# Nanobody variants against a BrnT family toxin

Target, a bacterial BrnT family toxin: MAGELDWEAALVWVDDRFEYNETRMIALAPKTEILYYVAFVDRGDVRRIISLRRANRREVKHYVENL

Starting nanobody, numbered sequentially along its chain: QVQLQESGGGLVQAGGSLRLSCAASGGSSSPFYMAWFRQAPGKAREFAAGITWDDGGGDYEDSVKGRFTISRDNAKNTMYLQMNSLKPEDTAVYYCAAYYFRRSASTGRIRPEAYWGKGTQVTVSS

All structures and shifts in binding described here came from computation, and none was checked by measurement.

## Hydrophobic contacts of CDR1 and CDR3

The first candidate put phenylalanine in place of Tyr33 in CDR1 and methionine in place of Phe101 in CDR3. Predicted affinity fell sharply from that of the starting design, the initial template. Tyr33 had rested on the target's helix at Val60, Lys61 and Val64, and Phe101 against the target's Pro30, Glu33, Leu35 and Tyr63. The new complex could not be modelled reliably, so neither change could be singled out.

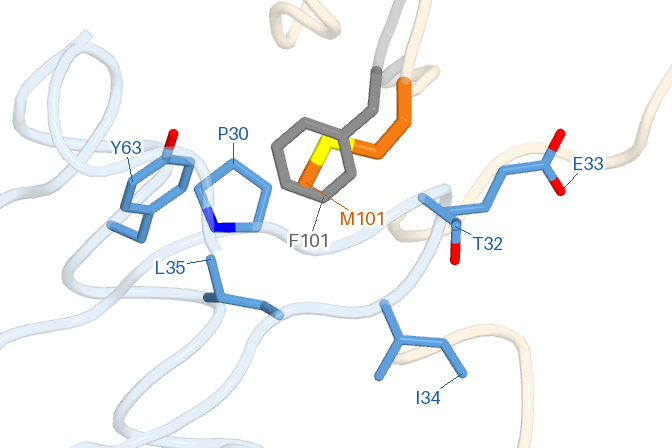
Methionine (orange) in place of Phe101 (gray), with target residues in blue, including Pro30, Leu35 and Tyr63. In every panel, a dashed line is a polar contact in that particular model; the text counts only contacts that most of the models share.

Aspartate in place of Gly57 in CDR2, phenylalanine in place of Tyr99 and proline in place of Phe101 came out far behind in the prediction. Gly57 had only grazed the target's Arg57, while Tyr99 had covered the target's Val64 and Leu67. No dependable placement emerged. Proline restricts the backbone and may have distorted CDR3.

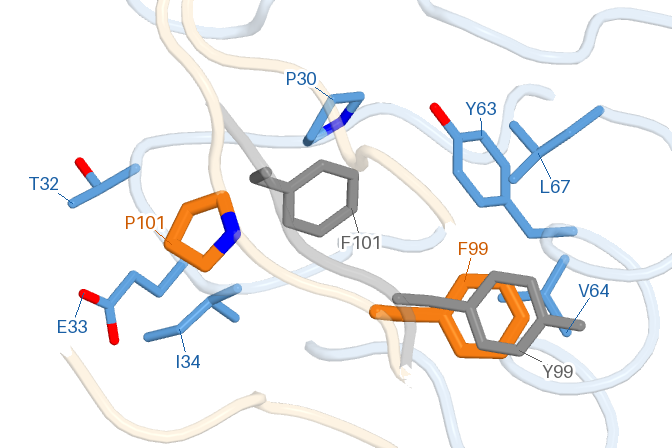
Proline in place of Phe101 and phenylalanine in place of Tyr99, near target Pro30, Tyr63, Val64 and Leu67.

Glutamate in place of Phe32, with proline in place of Ile110, was expected to hurt greatly. Phe32 had lain on the target's Val60, Tyr63 and Val64, a poor setting for a charge. Ile110 had touched the target's Asp6, Pro30 and Thr32 and formed a backbone hydrogen bond to Asp6, which proline, lacking an amide hydrogen, could not donate. Either explanation was plausible, but the model was too uncertain to decide.

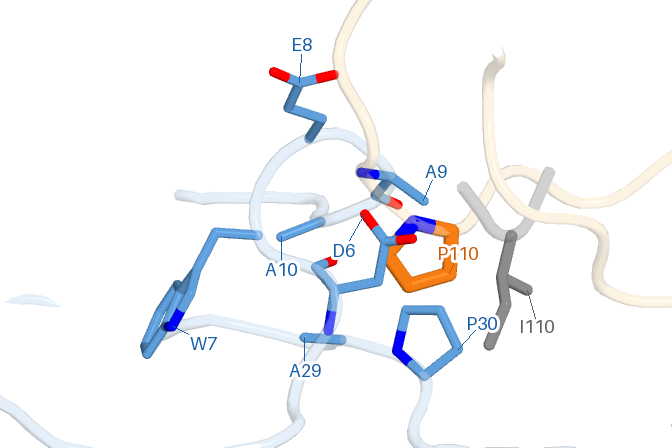
Proline in place of Ile110, overlaid on the template's pose, near target Asp6 and Pro30.

With lysine in place of Arg109 and histidine in place of Pro112, predicted affinity dropped steeply. Arg109 had formed a salt bridge with the target's Glu8, and Pro112 had sat against the target's Tyr63 and Leu67. The new contacts were unresolved. Lysine kept the charge but had less reach, while histidine brought polarity and bulk to a nonpolar contact.

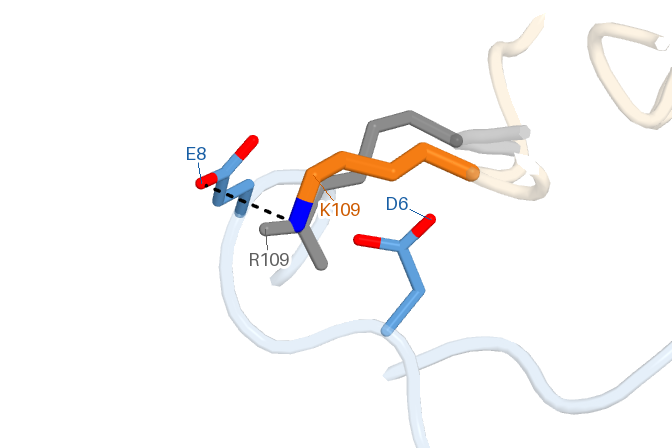
Lysine in place of Arg109, near target Asp6 and Glu8.

## CDR2 at the helix, CDR3 at the target's loops

Glutamine in place of Ser29 and proline in place of Thr52 left predicted affinity about level. Gln29 met the target's Glu33, which serine had only brushed, and position 52 traded contact with the target's Val60 for Arg57. The rearrangement brought no evident benefit, and the template stayed.

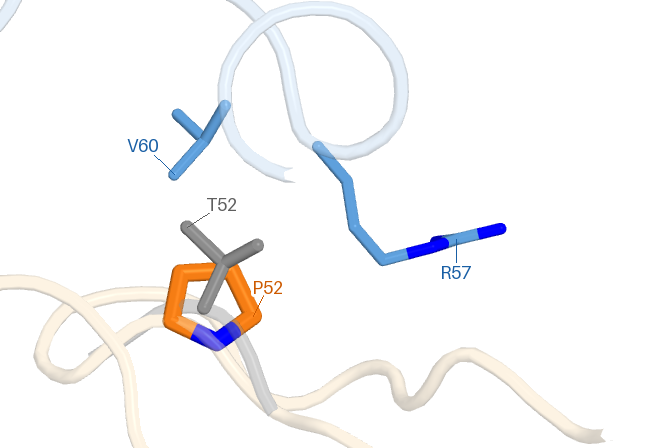
Proline in place of Thr52, near target Arg57 and Val60.

Asparagine in place of Asp59, together with isoleucine in place of Arg102, came out ahead in the prediction and became the template. Asn59 still lay against the target's Arg57 and Lys61 but gave up aspartate's salt bridge to Arg57. Neither residue at 102 held a steady contact. The contacts did not explain the gain, though the bridge appeared dispensable.

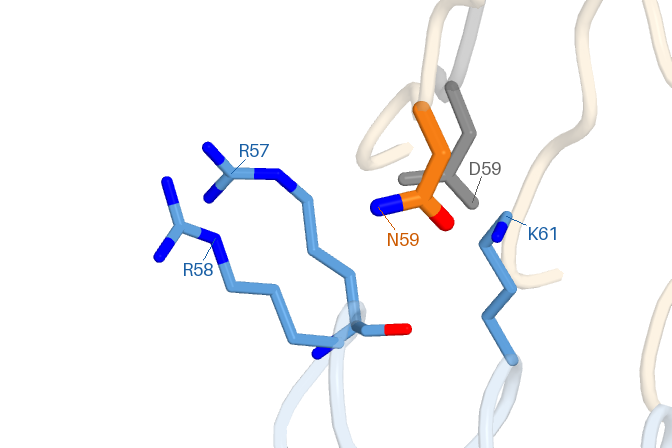
Asparagine in place of Asp59, near target Arg57, Arg58 and Lys61.

Leucine in place of Phe101 and isoleucine in place of Pro112 were expected to reduce affinity greatly. The original residues had both lain beside the target's Tyr63, and the variant found no trustworthy position. Both replacements were hydrophobic, so shape or CDR3 conformation seemed a likelier cause than polarity.

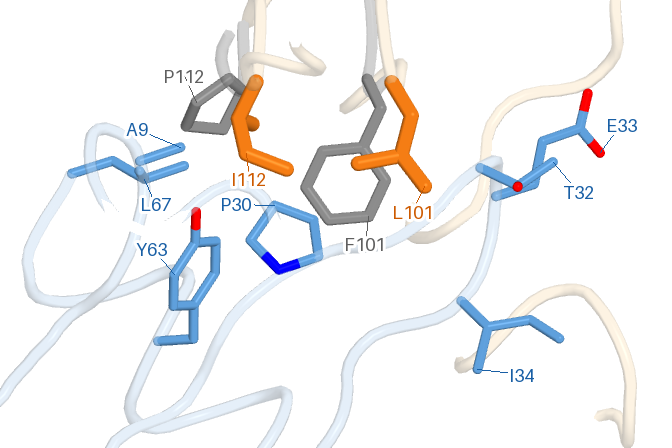
Leucine in place of Phe101 and isoleucine in place of Pro112, near target Pro30, Tyr63 and Leu67.

Predicted affinity rose with valine in place of Thr52 and threonine in place of Ile110, and both were carried forward. In the template, Thr52 had only skimmed the target's Arg57 and Val60. Valine, similar in shape but nonpolar, settled against both. Thr110 gave up isoleucine's contact with the target's Pro30 but lay against Asp6 and hydrogen-bonded to it. Each side chain plausibly suited its surroundings better, though their contributions were not separated.

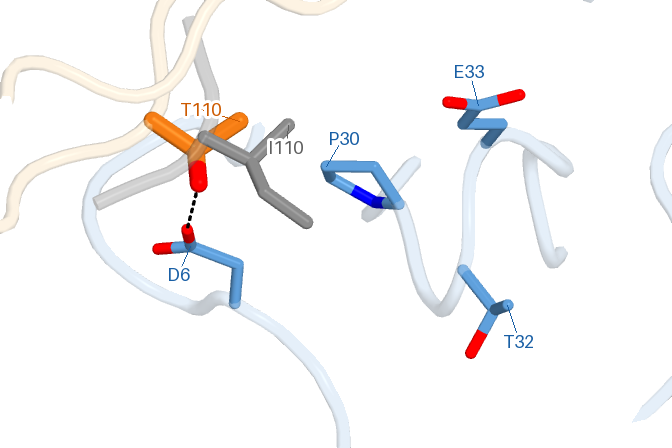
Threonine in place of Ile110, near target Asp6, Pro30 and Thr32.

Methionine in place of Phe32 and tyrosine in place of Arg103 made little difference to predicted affinity, and neither was kept. Met32 held the target's Val60 but lost Tyr63 and Val64, and the binder's Pro112 also left Tyr63. Meanwhile Tyr103 reached the target's Thr32, where arginine had made no steady contact, and Thr110 gained a hydrogen bond to that residue's backbone. Losses and gains may have cancelled.

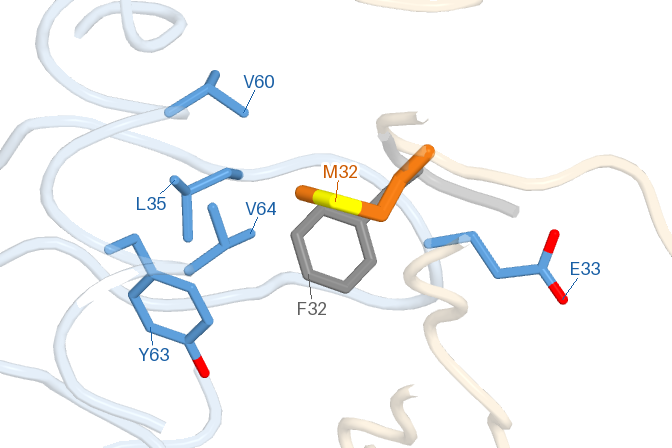
Methionine in place of Phe32, near target Val60, Tyr63 and Val64.

The next candidate combined leucine in place of Phe101, arginine in place of Ile102 and tyrosine in place of Arg103. It was expected to enhance affinity and became the template. Leu101 kept the target's Pro30 and Glu33 and exchanged Tyr63 for Ile34, while the restored Arg102 only brushed Glu33. Tyr103 lay on the target's Thr32 and Glu33, with a backbone hydrogen bond to the latter. Arg109 added a salt bridge to the target's Asp6, and Thr110 bonded to the Thr32 backbone. This closer hold on the target's loops probably helped. Leucine's acceptance also cast suspicion on Ile112 in their earlier pairing.

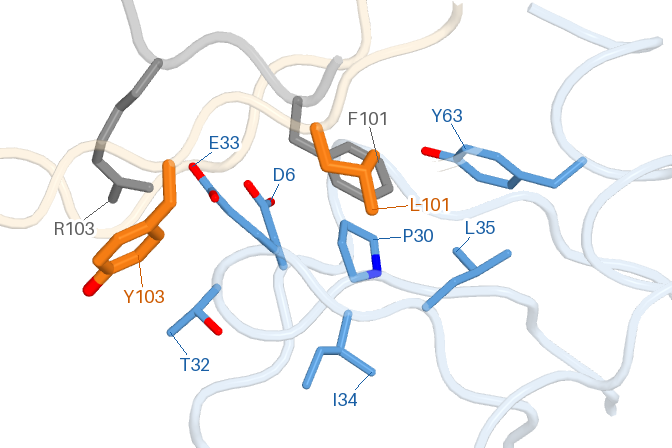
Leucine in place of Phe101 and tyrosine in place of Arg103, near target Pro30, Thr32, Glu33 and Ile34.

## The helix face and its neighbouring loop

Glutamine in place of Val52, aspartate in place of Asn59 and arginine in place of Tyr103 came out far behind in the prediction. Asp59 recovered its salt bridge with the target's Arg57, and Arg109 leaned on the target's Asp6. However, Gln52 lost the target's Val60, and Arg103 kept none of tyrosine's hold on the target's Thr32 and Glu33. The regained bridge apparently could not compensate.

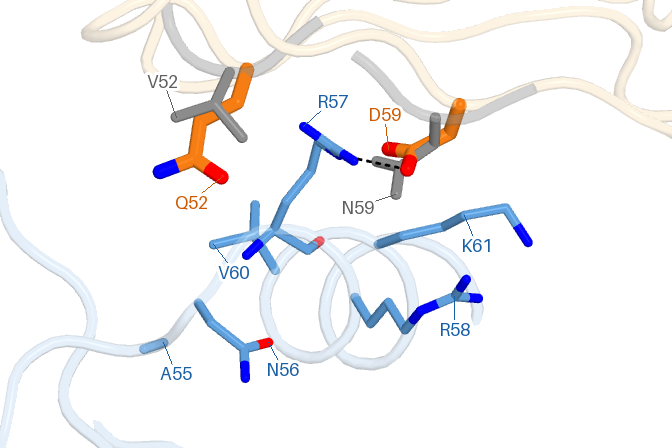
Aspartate in place of Asn59 and glutamine in place of Val52, near target Arg57, Val60 and Lys61.

Tryptophan in place of Phe32 and methionine in place of Val52 were expected to hurt. Both kept their old contacts, and Trp32 added the target's Leu35. In the framework, Phe47 reached the target's Glu65, and the binder's Glu61 paired with the target's Lys61 but also approached the like-charged Glu65. Elsewhere, Tyr33 lost the target's Lys61, Asp54 lost its salt bridge to the target's Arg54, and Gly58 lost its backbone hydrogen bond to the target's Arg57. The larger side chains may have shifted the nanobody along the helix.

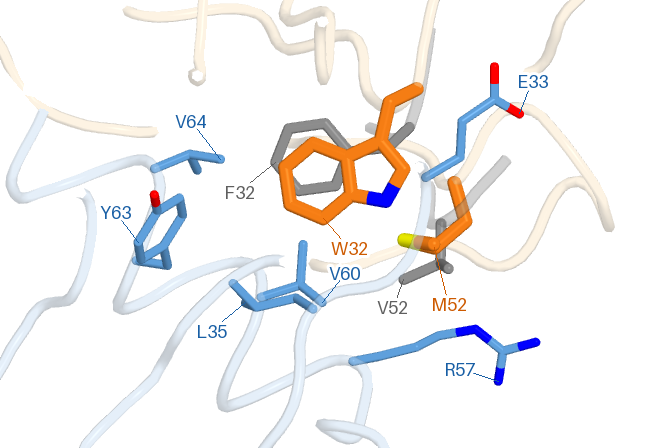
Tryptophan in place of Phe32 and methionine in place of Val52, near target Leu35, Arg57, Val60 and Tyr63.

Predicted affinity fell heavily with phenylalanine in place of Tyr33 and arginine in place of Tyr103. Phe33 kept the same helix contacts, whereas Arg103 again let go of the target's Thr32 and Glu33. The Arg109 bridge to the target's Asp6 and the Thr110 bond to the target's Thr32 also disappeared, although Thr110 gained contact with Asp6 and Asn59 bonded to the target's Arg57 backbone. This pattern pointed toward position 103, without excluding a role for the hydroxyl of Tyr33.

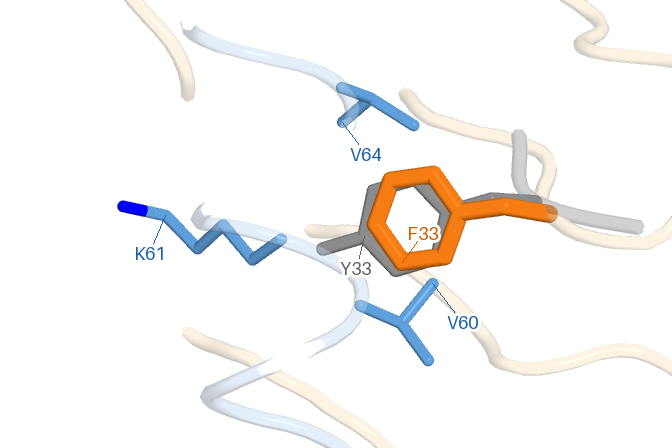
Phenylalanine in place of Tyr33, near target Val60, Lys61 and Val64.

## CDR3 and the acidic loop

Valine in place of Thr110 and isoleucine in place of Pro112 were expected to reduce affinity severely. In this template, Thr110 had touched the target's Pro30 and hydrogen-bonded to Asp6 and Thr32, while Pro112 had met the target's Leu67. No credible complex was obtained. Valine lacked threonine's hydroxyl, but every candidate replacing Pro112 had fared this way, suggesting that its rigid ring helped shape CDR3.

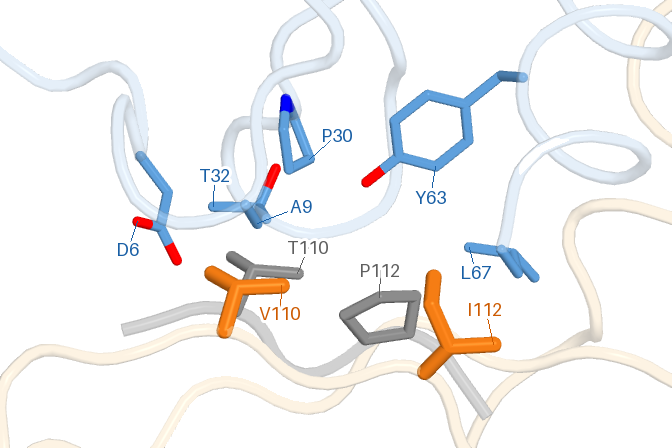
Valine in place of Thr110 and isoleucine in place of Pro112, near target Asp6, Thr32 and Leu67.

A candidate with arginine in place of Asn59, glycine in place of Arg102 and isoleucine in place of Thr110 came out far behind in the prediction. Its placement was too uncertain to give contacts. Arginine may have been repelled by the target's Arg57 and Lys61, which asparagine had touched, and glycine may have loosened CDR3. Isoleucine removed a hydroxyl, though earlier templates had tolerated it.

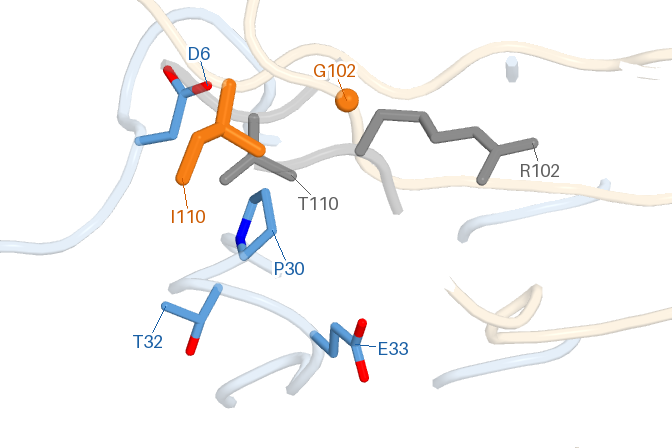
Isoleucine in place of Thr110 and glycine in place of Arg102, near target Asp6, Thr32 and Glu33.

Glutamate in place of Asp54 and tyrosine in place of Arg109 lowered predicted affinity greatly. Glu54 preserved the salt bridge to the target's Arg54. Tyr109 merely rested against the target's Asp6, forfeiting arginine's bridges to both Asp6 and Glu8. Losing the positive charge beside this acidic loop was the likelier cause.

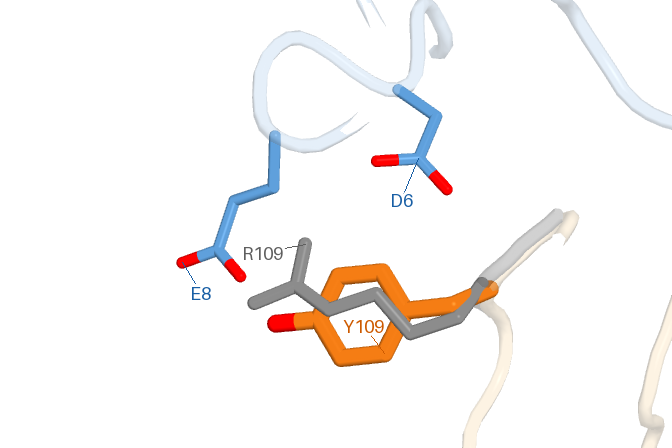
Tyrosine in place of Arg109, near target Asp6 and Glu8.

## What the target wants from a binder

The best design was the template established by the tenth candidate, which came out far ahead of the start in the prediction and had a confidently modelled interface. It differed by Val52, Asn59, Leu101, Tyr103 and Thr110.

Its sequence: QVQLQESGGGLVQAGGSLRLSCAASGGSSSPFYMAWFRQAPGKAREFAAGIVWDDGGGNYEDSVKGRFTISRDNAKNTMYLQMNSLKPEDTAVYYCAAYYLRYSASTGRTRPEAYWGKGTQVTVSS

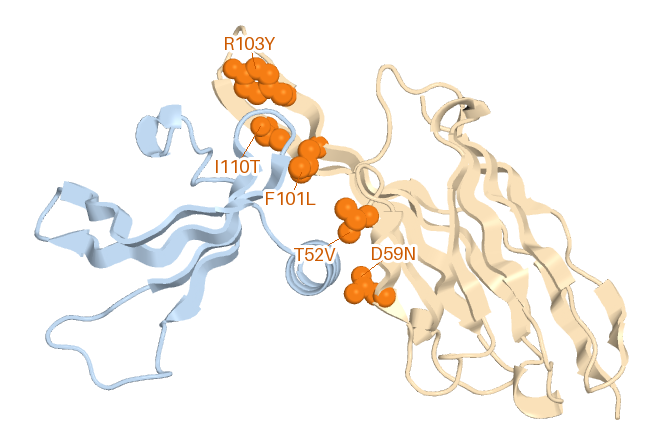
The final complex, with the target pale blue, the binder pale orange and side chains differing from the start as orange spheres.

Along the target's helix, the predictions favored aromatic Phe32 and Tyr33 over Val60 and Val64, with compact, nonpolar Val52 beside them. Neutral Asn59 and framework Phe47 lay against the target's Lys61, while Asp54 paired with the target's Arg54. Tyr99 and Pro112 covered the target's Leu67.

At the target's loops and adjoining strands, they favored hydrophobic Leu101 against Pro30 and Ile34, aromatic Tyr103 on Thr32 and Glu33, small, polar Thr110 between Asp6 and Thr32, and positively charged Arg109 facing Asp6 and Glu8.

Because changes always came in groups, these preferences remained inferences. The predictions argued against replacing the binder's Pro112 or Arg109, returning position 103 to arginine, introducing proline at 101 or 110, placing a charge at 32 or a positive one at 59, and enlarging 32 and 52 together.